Q: What is the target, and where does the binder sit?

A: It is a MarR family transcriptional regulator from Eubacteriales, or possibly one domain of it. The site is mostly helical and mixes nonpolar side chains with polar and charged ones. All structures and outcomes here are computed predictions, not laboratory measurements.

Q: The target sequence is: MDERTVRIEENLRRVCYKIKKKGREILNDVDITPPQFEALQYLIYEQNLTIGELSSRMYLACSTVTDLLDRMERNELVKRVKDENDRRIVRIEVLQKGHDLLQSVMETRRKYVAEIMTELSEDTINGIDDSFRIFNEKVEL

The starting design, a 74-residue minibinder, is: DDDLDRYIDTVERLDMSELEPDDARRLRRLLAAARRVRREPRDSPASREAVRDAALDIYEAGYGVLPEDAFVVR

The predicted pose of the binder on its target:
Amino acid sequence: MDERTVRIEENLRRVCYKIKKKGREILNDVDITPPQFEALQYLIYEQNLTIGELSSRMYLACSTVTDLLDRMERNELVKRVKDENDRRIVRIEVLQKGHDLLQSVMETRRKYVAEIMTELSEDTINGIDDSFRIFNEKVEL
Amino acid sequence: DDDLDRYIDTVERLDMSELEPDDARRLRRLLAAARRVRREPRDSPASREAVRDAALDIYEAGYGVLPEDAFVVR
């Protein structure tokens, strides 16, 4: 095994761990849990998902997703709405508080990333940017 | 009712000594609370809601702390 490949894999694991930990710490200052925040992201970026669709995205039983959404609805982050064409279908709409919370968390995350790079040269920052772009394109899920 | 039992069983099979101390402490507290809820009869809306809340508390506390597939349904 090439030593460079070993180092890249190790650093990816370490960075992923550290970023996930920081993300949980950022959420400690807001009234939302990590899985609620994950659900919120799906609901905003893919818009108007059903409970079944959200369940599939999160790999969770519909009962767990229903309970998660009940907590989010009590916190005024989301609400259930009936589909315009089939009233048997329930879709999840994100409320303004949910949109504002996502924006606030994302702004905090981006500030943290910027702080990491304050001591780095422009060339190093560009190298990091290119490397993440390339790797993201190559990793298939 | 069986999300609670499944989540309790999942946490009980883990070696908590490998978790960060704060995470382990929180999960132990939630596990103890969940065990108390599991022992109660599920014969009222309030008791059934307590079961769902206890299960979700464990799920949310384990998210990003426990193995990624600990609570996944296949």
């Amino acid at each position: 095994m090439d030593e460079r490949t070993v180092r890249i894999e190790e650093n990816l694991r370490r960075v992923c761990y550290k970023i996930k930990k920081k993300g949980r710490e950022i959420l400690n200052d807001v009234d939302i849990t990590p899985p609620q925040f994950e659900a919120l992201q799906y609901l905003i970026y893919e818009q108007n998902l059903t409970i079944g669709e959200l369940s599939s995205r999160m790999y969770l039983a519909c009962s767990t997703v229903t309970d998660l959404l009940d907590r989010m609805e009590r916190n005024e982050l989301v609400k259930r709405v009936k589909d315009e064409n089939d009233r048997r279908i329930v879709r999840i709409e994100v409320l303004q508080k949910g949109h504002d919370l996502l924006q606030s968390v994302m702004e905090t995350r981006r500030k943290y990333v910027a702080e990491i790079m304050t001591e780095l040269s422009e060339d190093t920052i560009n190298g990091i940017d290119d490397s993440f772009r390339i790797f993201n394109e190559k990793v298939e899920l | 009712d069986d999300d609670l039992d499944r989540y309790i069983d999942t946490v009980e099979r883990l070696d908590m000594s490998e978790l960060e101390p704060d995470d382990a402490r929180r999960l132990r507290r939630l596990l103890a609370a969940a065990r108390r809820v599991r022992r109660e009869p599920r014969d009222s809306p309030a008791s059934r809601e307590a079961v769902r809340d206890a299960a979700l508390d464990i799920y949310e506390a384990g998210y990003g702390v426990l193995p990624e597939d600990a609570f996944v349904v296949r």

How do they meet?

A: Mainly through the binder's helix 3, which lies against target P35, L60, D67, L68 and R71. Helix 1 and the binder's loops add further contacts. Each trial modifies the best design so far, called the baseline.

Q: The first trial makes D53W, L56N and Y63W. What do the original residues touch?

A: All sit in helix 3. D53 forms a salt bridge with target R71, L56 rests against target D67, L68 and R71, and Y63 covers target P34 and P35 while hydrogen-bonding to target E38. The calculation strongly disfavors this variant, and no reliable pose emerges. Losing charge pairing and nonpolar packing together may be responsible.

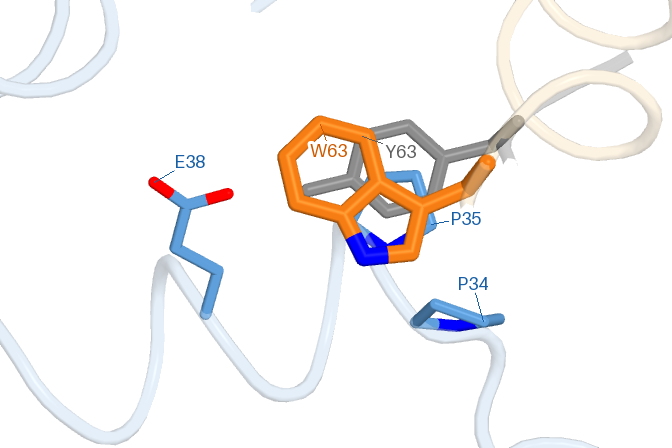
Y63W beside target P34, P35 and E38, with the old side chain gray, the new one orange and target residues blue. Only one of the repeated predictions is pictured each time, with dashes for its possible hydrogen bonds; only those that persist from model to model count as bonds in the text.

Q: What about Y7N with V72A?

A: Y7, in helix 1, hydrogen-bonds to target T64, and the loop residue V72 leans on target Y59. The pair is predicted to improve binding and becomes the baseline. N7 has no lasting target contact, and A72 only grazes target Y59. Neither old contact seems essential, though the contacts don't explain the gain.

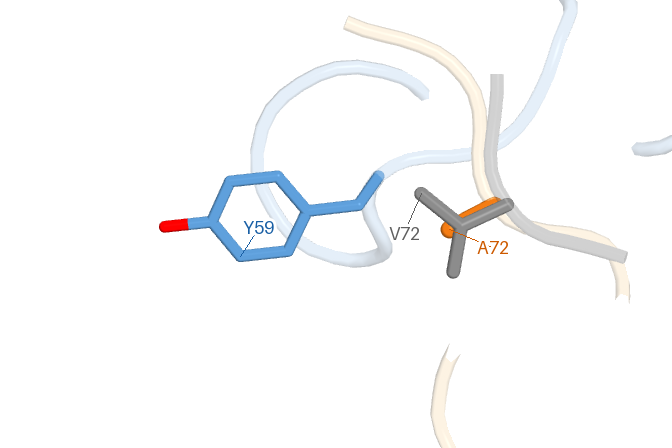
V72A beside target Y59.

Q: And L56I with Y63Q?

A: L56 lies against target D67, L68 and R71, and Y63 meets target P34, P35 and E38. The result is a far poorer predicted binder that cannot be placed with confidence. Glutamine lacks a ring to lay over the target's prolines, a plausible cause, although this trial doesn't separate the mutations.

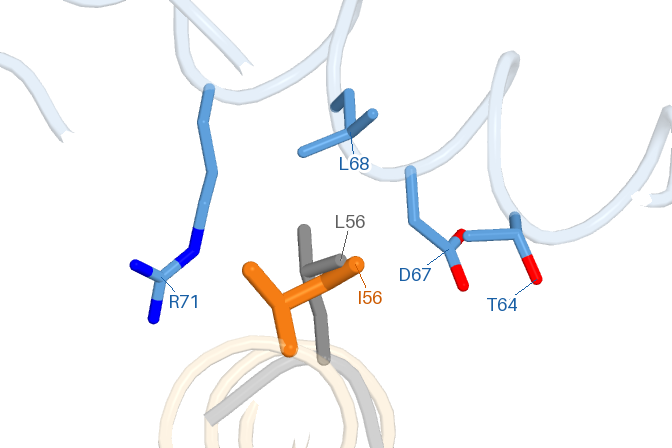
L56I among target T64, D67, L68 and R71.

Q: How do R6Q, R52P and E60R fare?

A: R6, in helix 1, brushes target A61 and T64. In helix 3, R52 touches target D67, while E60 hydrogen-bonds to target T33 and Q36 and pairs with target R71. The mutations are predicted to impair binding severely, leaving the pose uncertain. Proline probably disturbs the helix, and the new arginine may repel target R71.

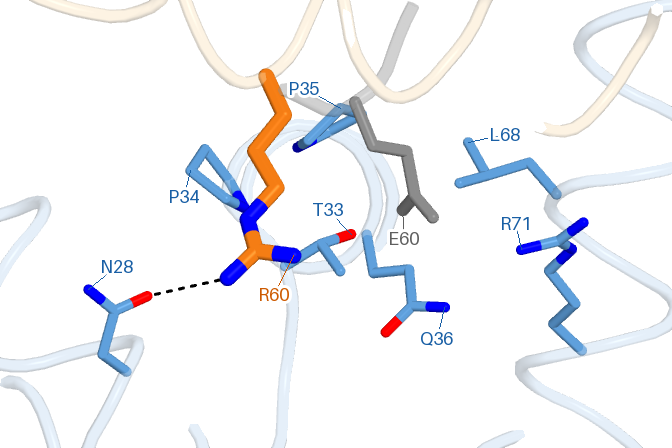
E60R with nearby target residues, including T33, Q36 and R71.

Q: What happens with R6H and L56K?

A: R6 lightly touches target A61 and T64, while L56 nestles among target D67, L68 and R71. This variant is heavily disfavored by the calculation and has no dependable pose. Lysine would bring a positive charge beside the target's nonpolar L68 and positive R71, which likely suits neither.

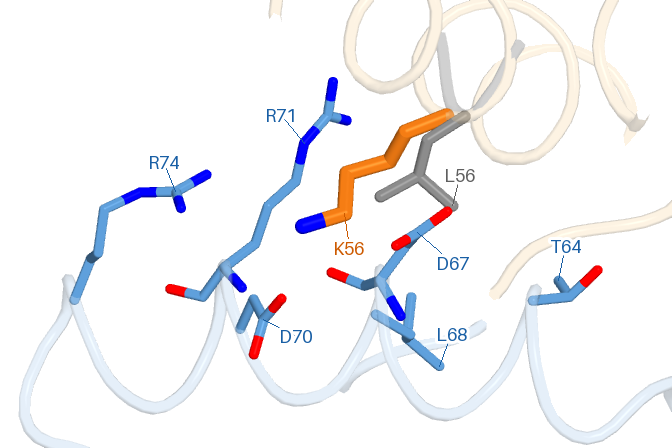
L56K laid onto the baseline pose, near target D67, L68, R71 and R74.

Q: What does L56I do alongside Y59F?

A: L56 contacts target D67, L68 and R71, and binder Y59, a helical turn along, contacts target P35, L60 and T64. This is a better predicted binder, so both mutations carry forward. I56 and F59 keep the same partners. Removing the hydroxyl may suit the ring's largely nonpolar surroundings, but neither mutation is tested alone. Isoleucine's acceptance here also points toward Y63Q as the earlier problem.

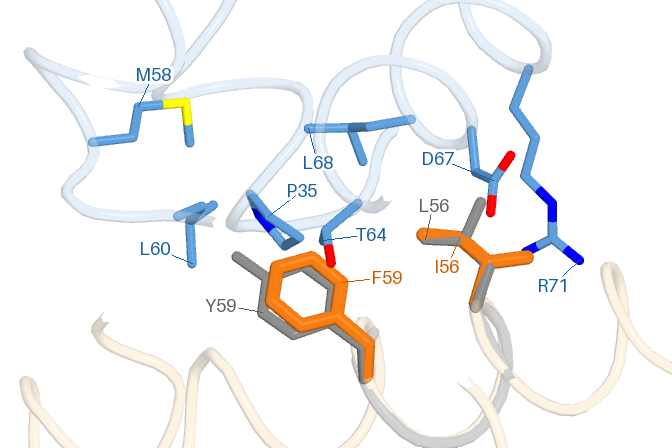
L56I and Y59F with target P35, L60, T64, D67, L68 and R71.

Q: Next come D3E, I56E and R74K. Where are they?

A: D3, in helix 1, hydrogen-bonds to target S63. I56 sits on target D67, L68 and R71, and the binder's terminal R74 skims target Y59. Predicted binding is greatly impaired. E3 switches to target T64, and K74 makes no stable contact. E56 gains a salt bridge to target R71 and a hydrogen bond to the backbone of target L68, but stops packing against that leucine. The new polar bonds probably fail to repay the cost of burying a charge.

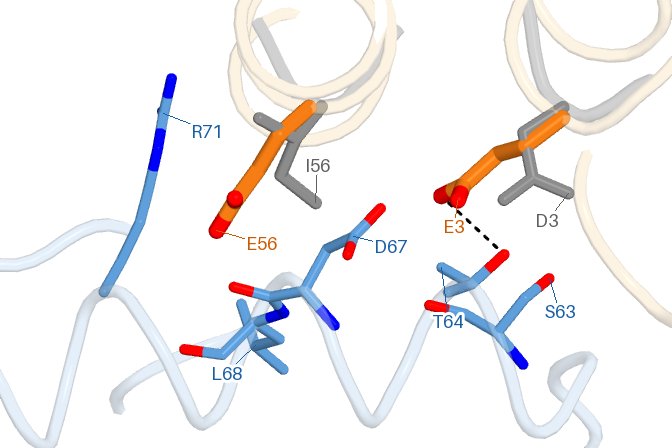
I56E and D3E with target S63, T64, D67, L68 and R71.

Q: What about three tyrosines, I56Y, D57Y and F59Y?

A: I56 occupies the patch around target L68, D57 forms a salt bridge with target R71, and F59 lies on target P35, L60 and T64. The calculation strongly disfavors the trio and gives no trustworthy pose. Earlier baselines accommodate tyrosine at binder position 59, so crowding at 56 or the lost charge at 57 seems the likelier cause.

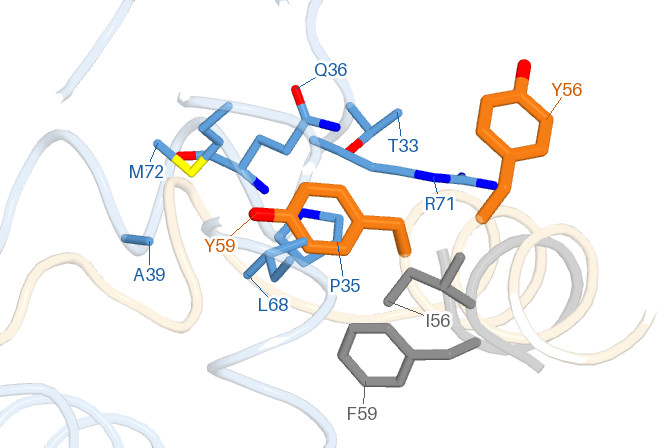
I56Y and F59Y laid onto the baseline pose, near target P35, Q36, L68 and R71.

Q: And R52E with A72S?

A: In this baseline, R52 forms salt bridges with target D67 and D70, and A72 just reaches target Y59. The variant is a poorer predicted binder. S72 keeps that faint contact, but E52 has no steady partner, presumably because the target's aspartates repel it.

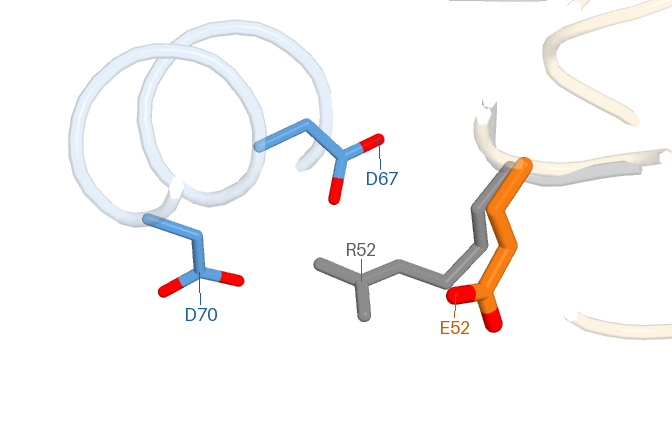
R52E near target D67 and D70.

Q: What comes of F59M and V73I?

A: F59 spans target P35, L60 and T64. The loop residue V73 rests on target L60 and A61 and shares a backbone hydrogen bond with target Y59. The pair is predicted to impair binding greatly. I73 preserves its contacts, but M59 retains only target P35, and binder I56 slips from target L68 to T64. Flexible methionine seems unable to fill the space as the ring does.

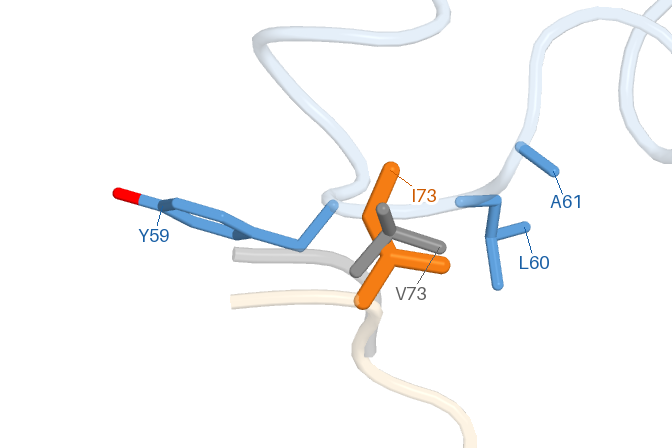
V73I beside target Y59, L60 and A61.

Q: How about F59R with E60D?

A: F59 touches target P35, L60 and T64, and E60 links target T33, Q36 and R71. This is a much poorer predicted binder, with no well-defined pose. Arginine puts charge on a largely nonpolar patch, and aspartate may be too short to reach all of glutamate's partners. Either could be responsible.

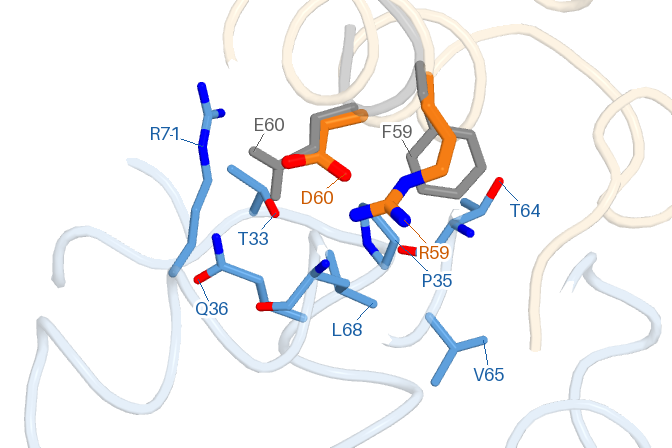
E60D and F59R laid onto the baseline pose, near target T33, P35, Q36, T64 and R71.

Q: What do M16L and D53E change?

A: M16 is a loop residue without a regular target contact. D53 holds target R71 through a salt bridge and a backbone hydrogen bond. The calculation favors this pair, making it the baseline. E53 forms salt bridges with both R71 and R74 of the target, and binder R6 gains a hydrogen bond to target T64. Glutamate's longer reach plausibly helps, though L16, still without a target partner, could contribute indirectly.

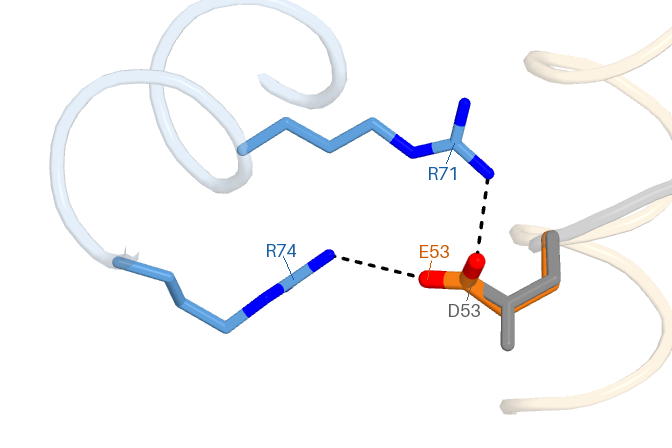
D53E beside target R71 and R74.

Q: And E53W, F71I and R74F?

A: E53 pairs with those two target arginines. In the binder's tail, F71 grazes target Y59 and L60, and R74 grazes target Y59. The set is strongly disfavored by the calculation. W53 lies against the arginines without balancing their charge, and I71 and F74 have no steady contacts. The pose shifts, adding contacts at target Y17 and K21 but breaking the backbone bond from binder V73. Both the lost salt bridges and the loosened tail may matter.

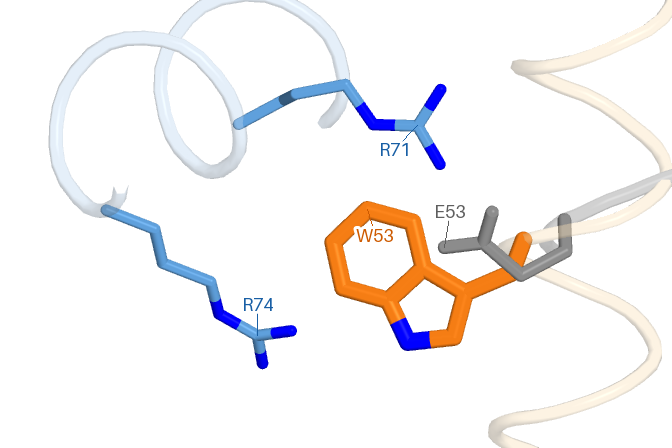
E53W beside target R71 and R74.

Q: What happens with A33E, I58L and G64A?

A: Neither A33, in helix 2, nor I58, in helix 3, consistently touches the target, while G64, also in helix 3, brushes target R24. Together the mutations are predicted to improve binding, and they join the baseline. A64 now sits against target P34, while E33 and L58 stay off the interface. Alanine may add a little packing and steady the helix, but its share isn't isolated.

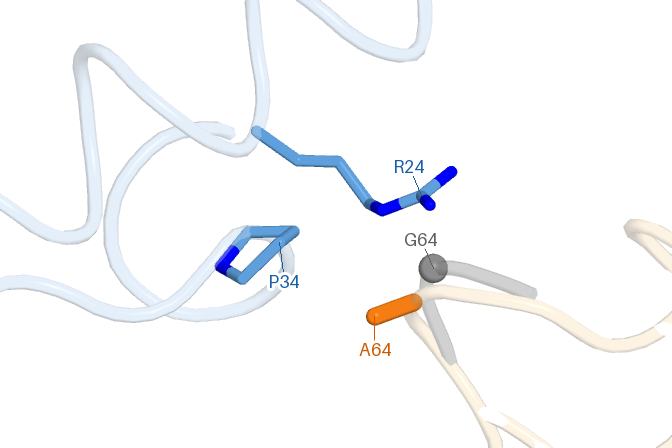
G64A near target R24 and P34.

Q: How does the combination of F59M, E60G and A72L do?

A: F59 covers target P35, L60 and T64, E60 bonds to target T33, Q36 and R71, and A72 skims target Y59. The outcome is a far poorer predicted binder whose placement is unresolved. Glycine removes the glutamate's whole polar network and tends to weaken helices, probably compounding the loss of the ring.

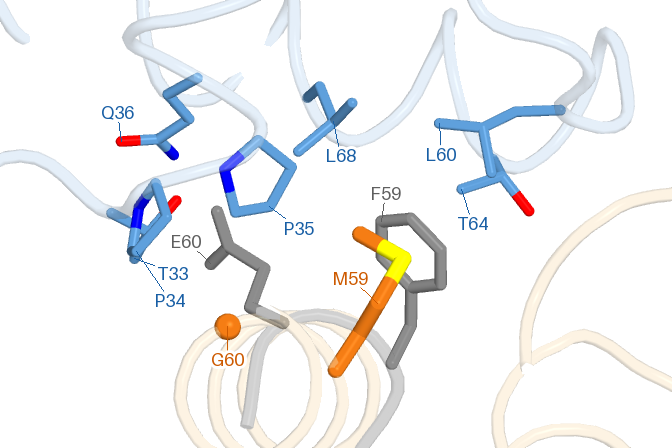
E60G and F59M with target T33, P35, Q36, L60, T64 and L68.

Q: What about D57P, Y63F and V65I, all in helix 3?

A: D57 pairs with target R71, Y63 touches target P35 and hydrogen-bonds to target E38, and V65 lightly meets target R24. Predicted binding is sharply impaired. P57 has no stable contact, F63 trades target E38 for P34 and a backbone hydrogen bond with K20, and I65 changes little. Despite some new contacts elsewhere, binder I56 loses target L68 and binder E60 loses its salt bridge, suggesting that proline distorts the helix.

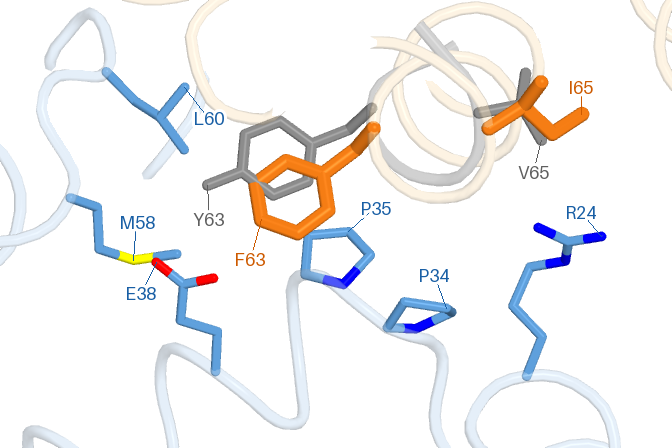
Y63F and V65I with target R24, P34, P35 and E38.

Q: And Y63F together with R52G and I56K?

A: Y63 bonds to target E38, R52 now only brushes target D67, and I56 contacts target D67, L68 and R71. The calculation disfavors this variant by a wide margin. G52 has no steady contact, and K56 loses target L68 while sitting near the target's positive R71 and R74. F63 touches target P34, P35 and L60 but lacks the bond to E38. Charge repulsion is a likely cause, and the missing hydroxyl may add to it.

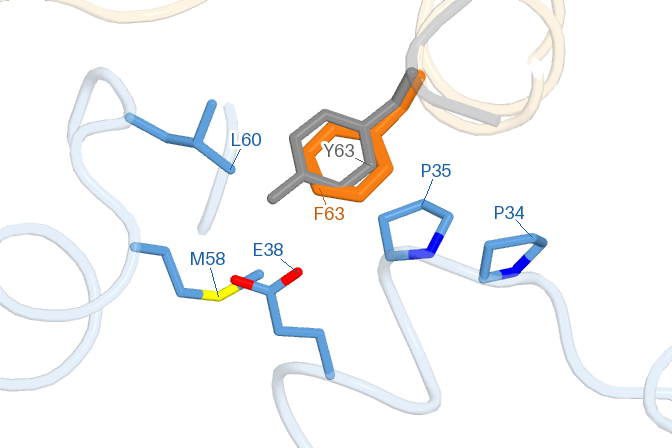
Y63F among target P34, P35, E38, M58 and L60.

Q: What do D23L and A64W do?

A: D23, in helix 2, forms a salt bridge with target R24, and A64 rests on target P34. The pair is predicted to impair binding severely, and no convincing pose remains. Leucine cannot keep the salt bridge, and tryptophan may be too bulky for alanine's place.

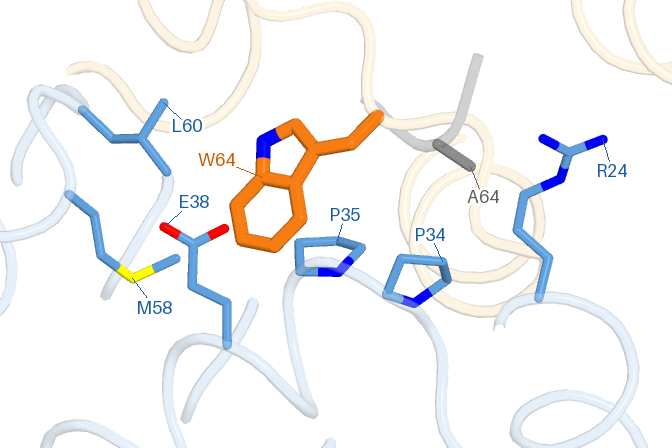
A64W laid onto the baseline pose, near target R24, P34, P35 and E38.

Q: Which design comes out best overall?

A: The one carrying Y7N, M16L, A33E, D53E, L56I, I58L, Y59F, G64A and V72A. It is a far better predicted binder than the start, with a confidently modelled interface.

Its sequence is: DDDLDRNIDTVERLDLSELEPDDARRLRRLLAEARRVRREPRDSPASREAVREAAIDLFEAGYAVLPEDAFAVR

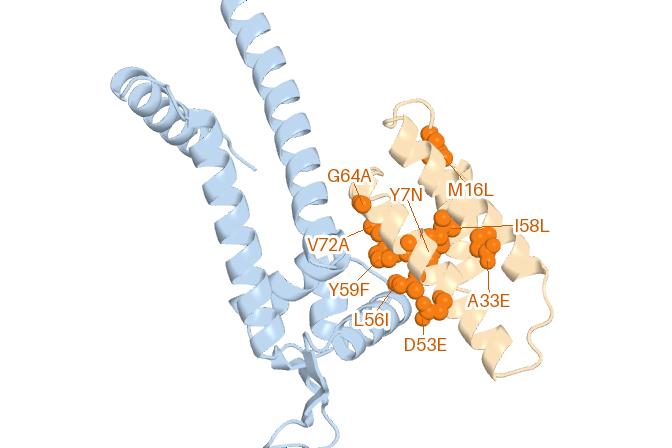
The whole final complex, with the target pale blue, the binder pale orange and side chains that differ from the start as orange spheres.

Q: So what does this target want from a binder?

A: The predictions favor a helix with a nonpolar center and acidic neighbors, though combined mutations make each position's preference an inference. At the center, the binder's branched I56 fits against target L68, and its aromatic F59 covers target P35, L60 and T64. Binder E53, D57 and E60 surround target R71, with E53 also reaching target R74 and E60 bonding to target T33 and Q36. Farther along, binder Y63 offers a ring to target P35 and a hydroxyl to target E38, and the small A64 meets target P34. Outside that helix, binder D23 pairs with target R24, and the backbone of binder V73 holds target Y59.

The calculation disfavors variants that put polar, charged or bulky side chains at binder position 56, remove the rings at 59 or 63, or shorten or reverse the acid at 60. It likewise disfavors those with tryptophan at 53 or 64, an acid at 52 facing the target's aspartates, or proline within helix 3.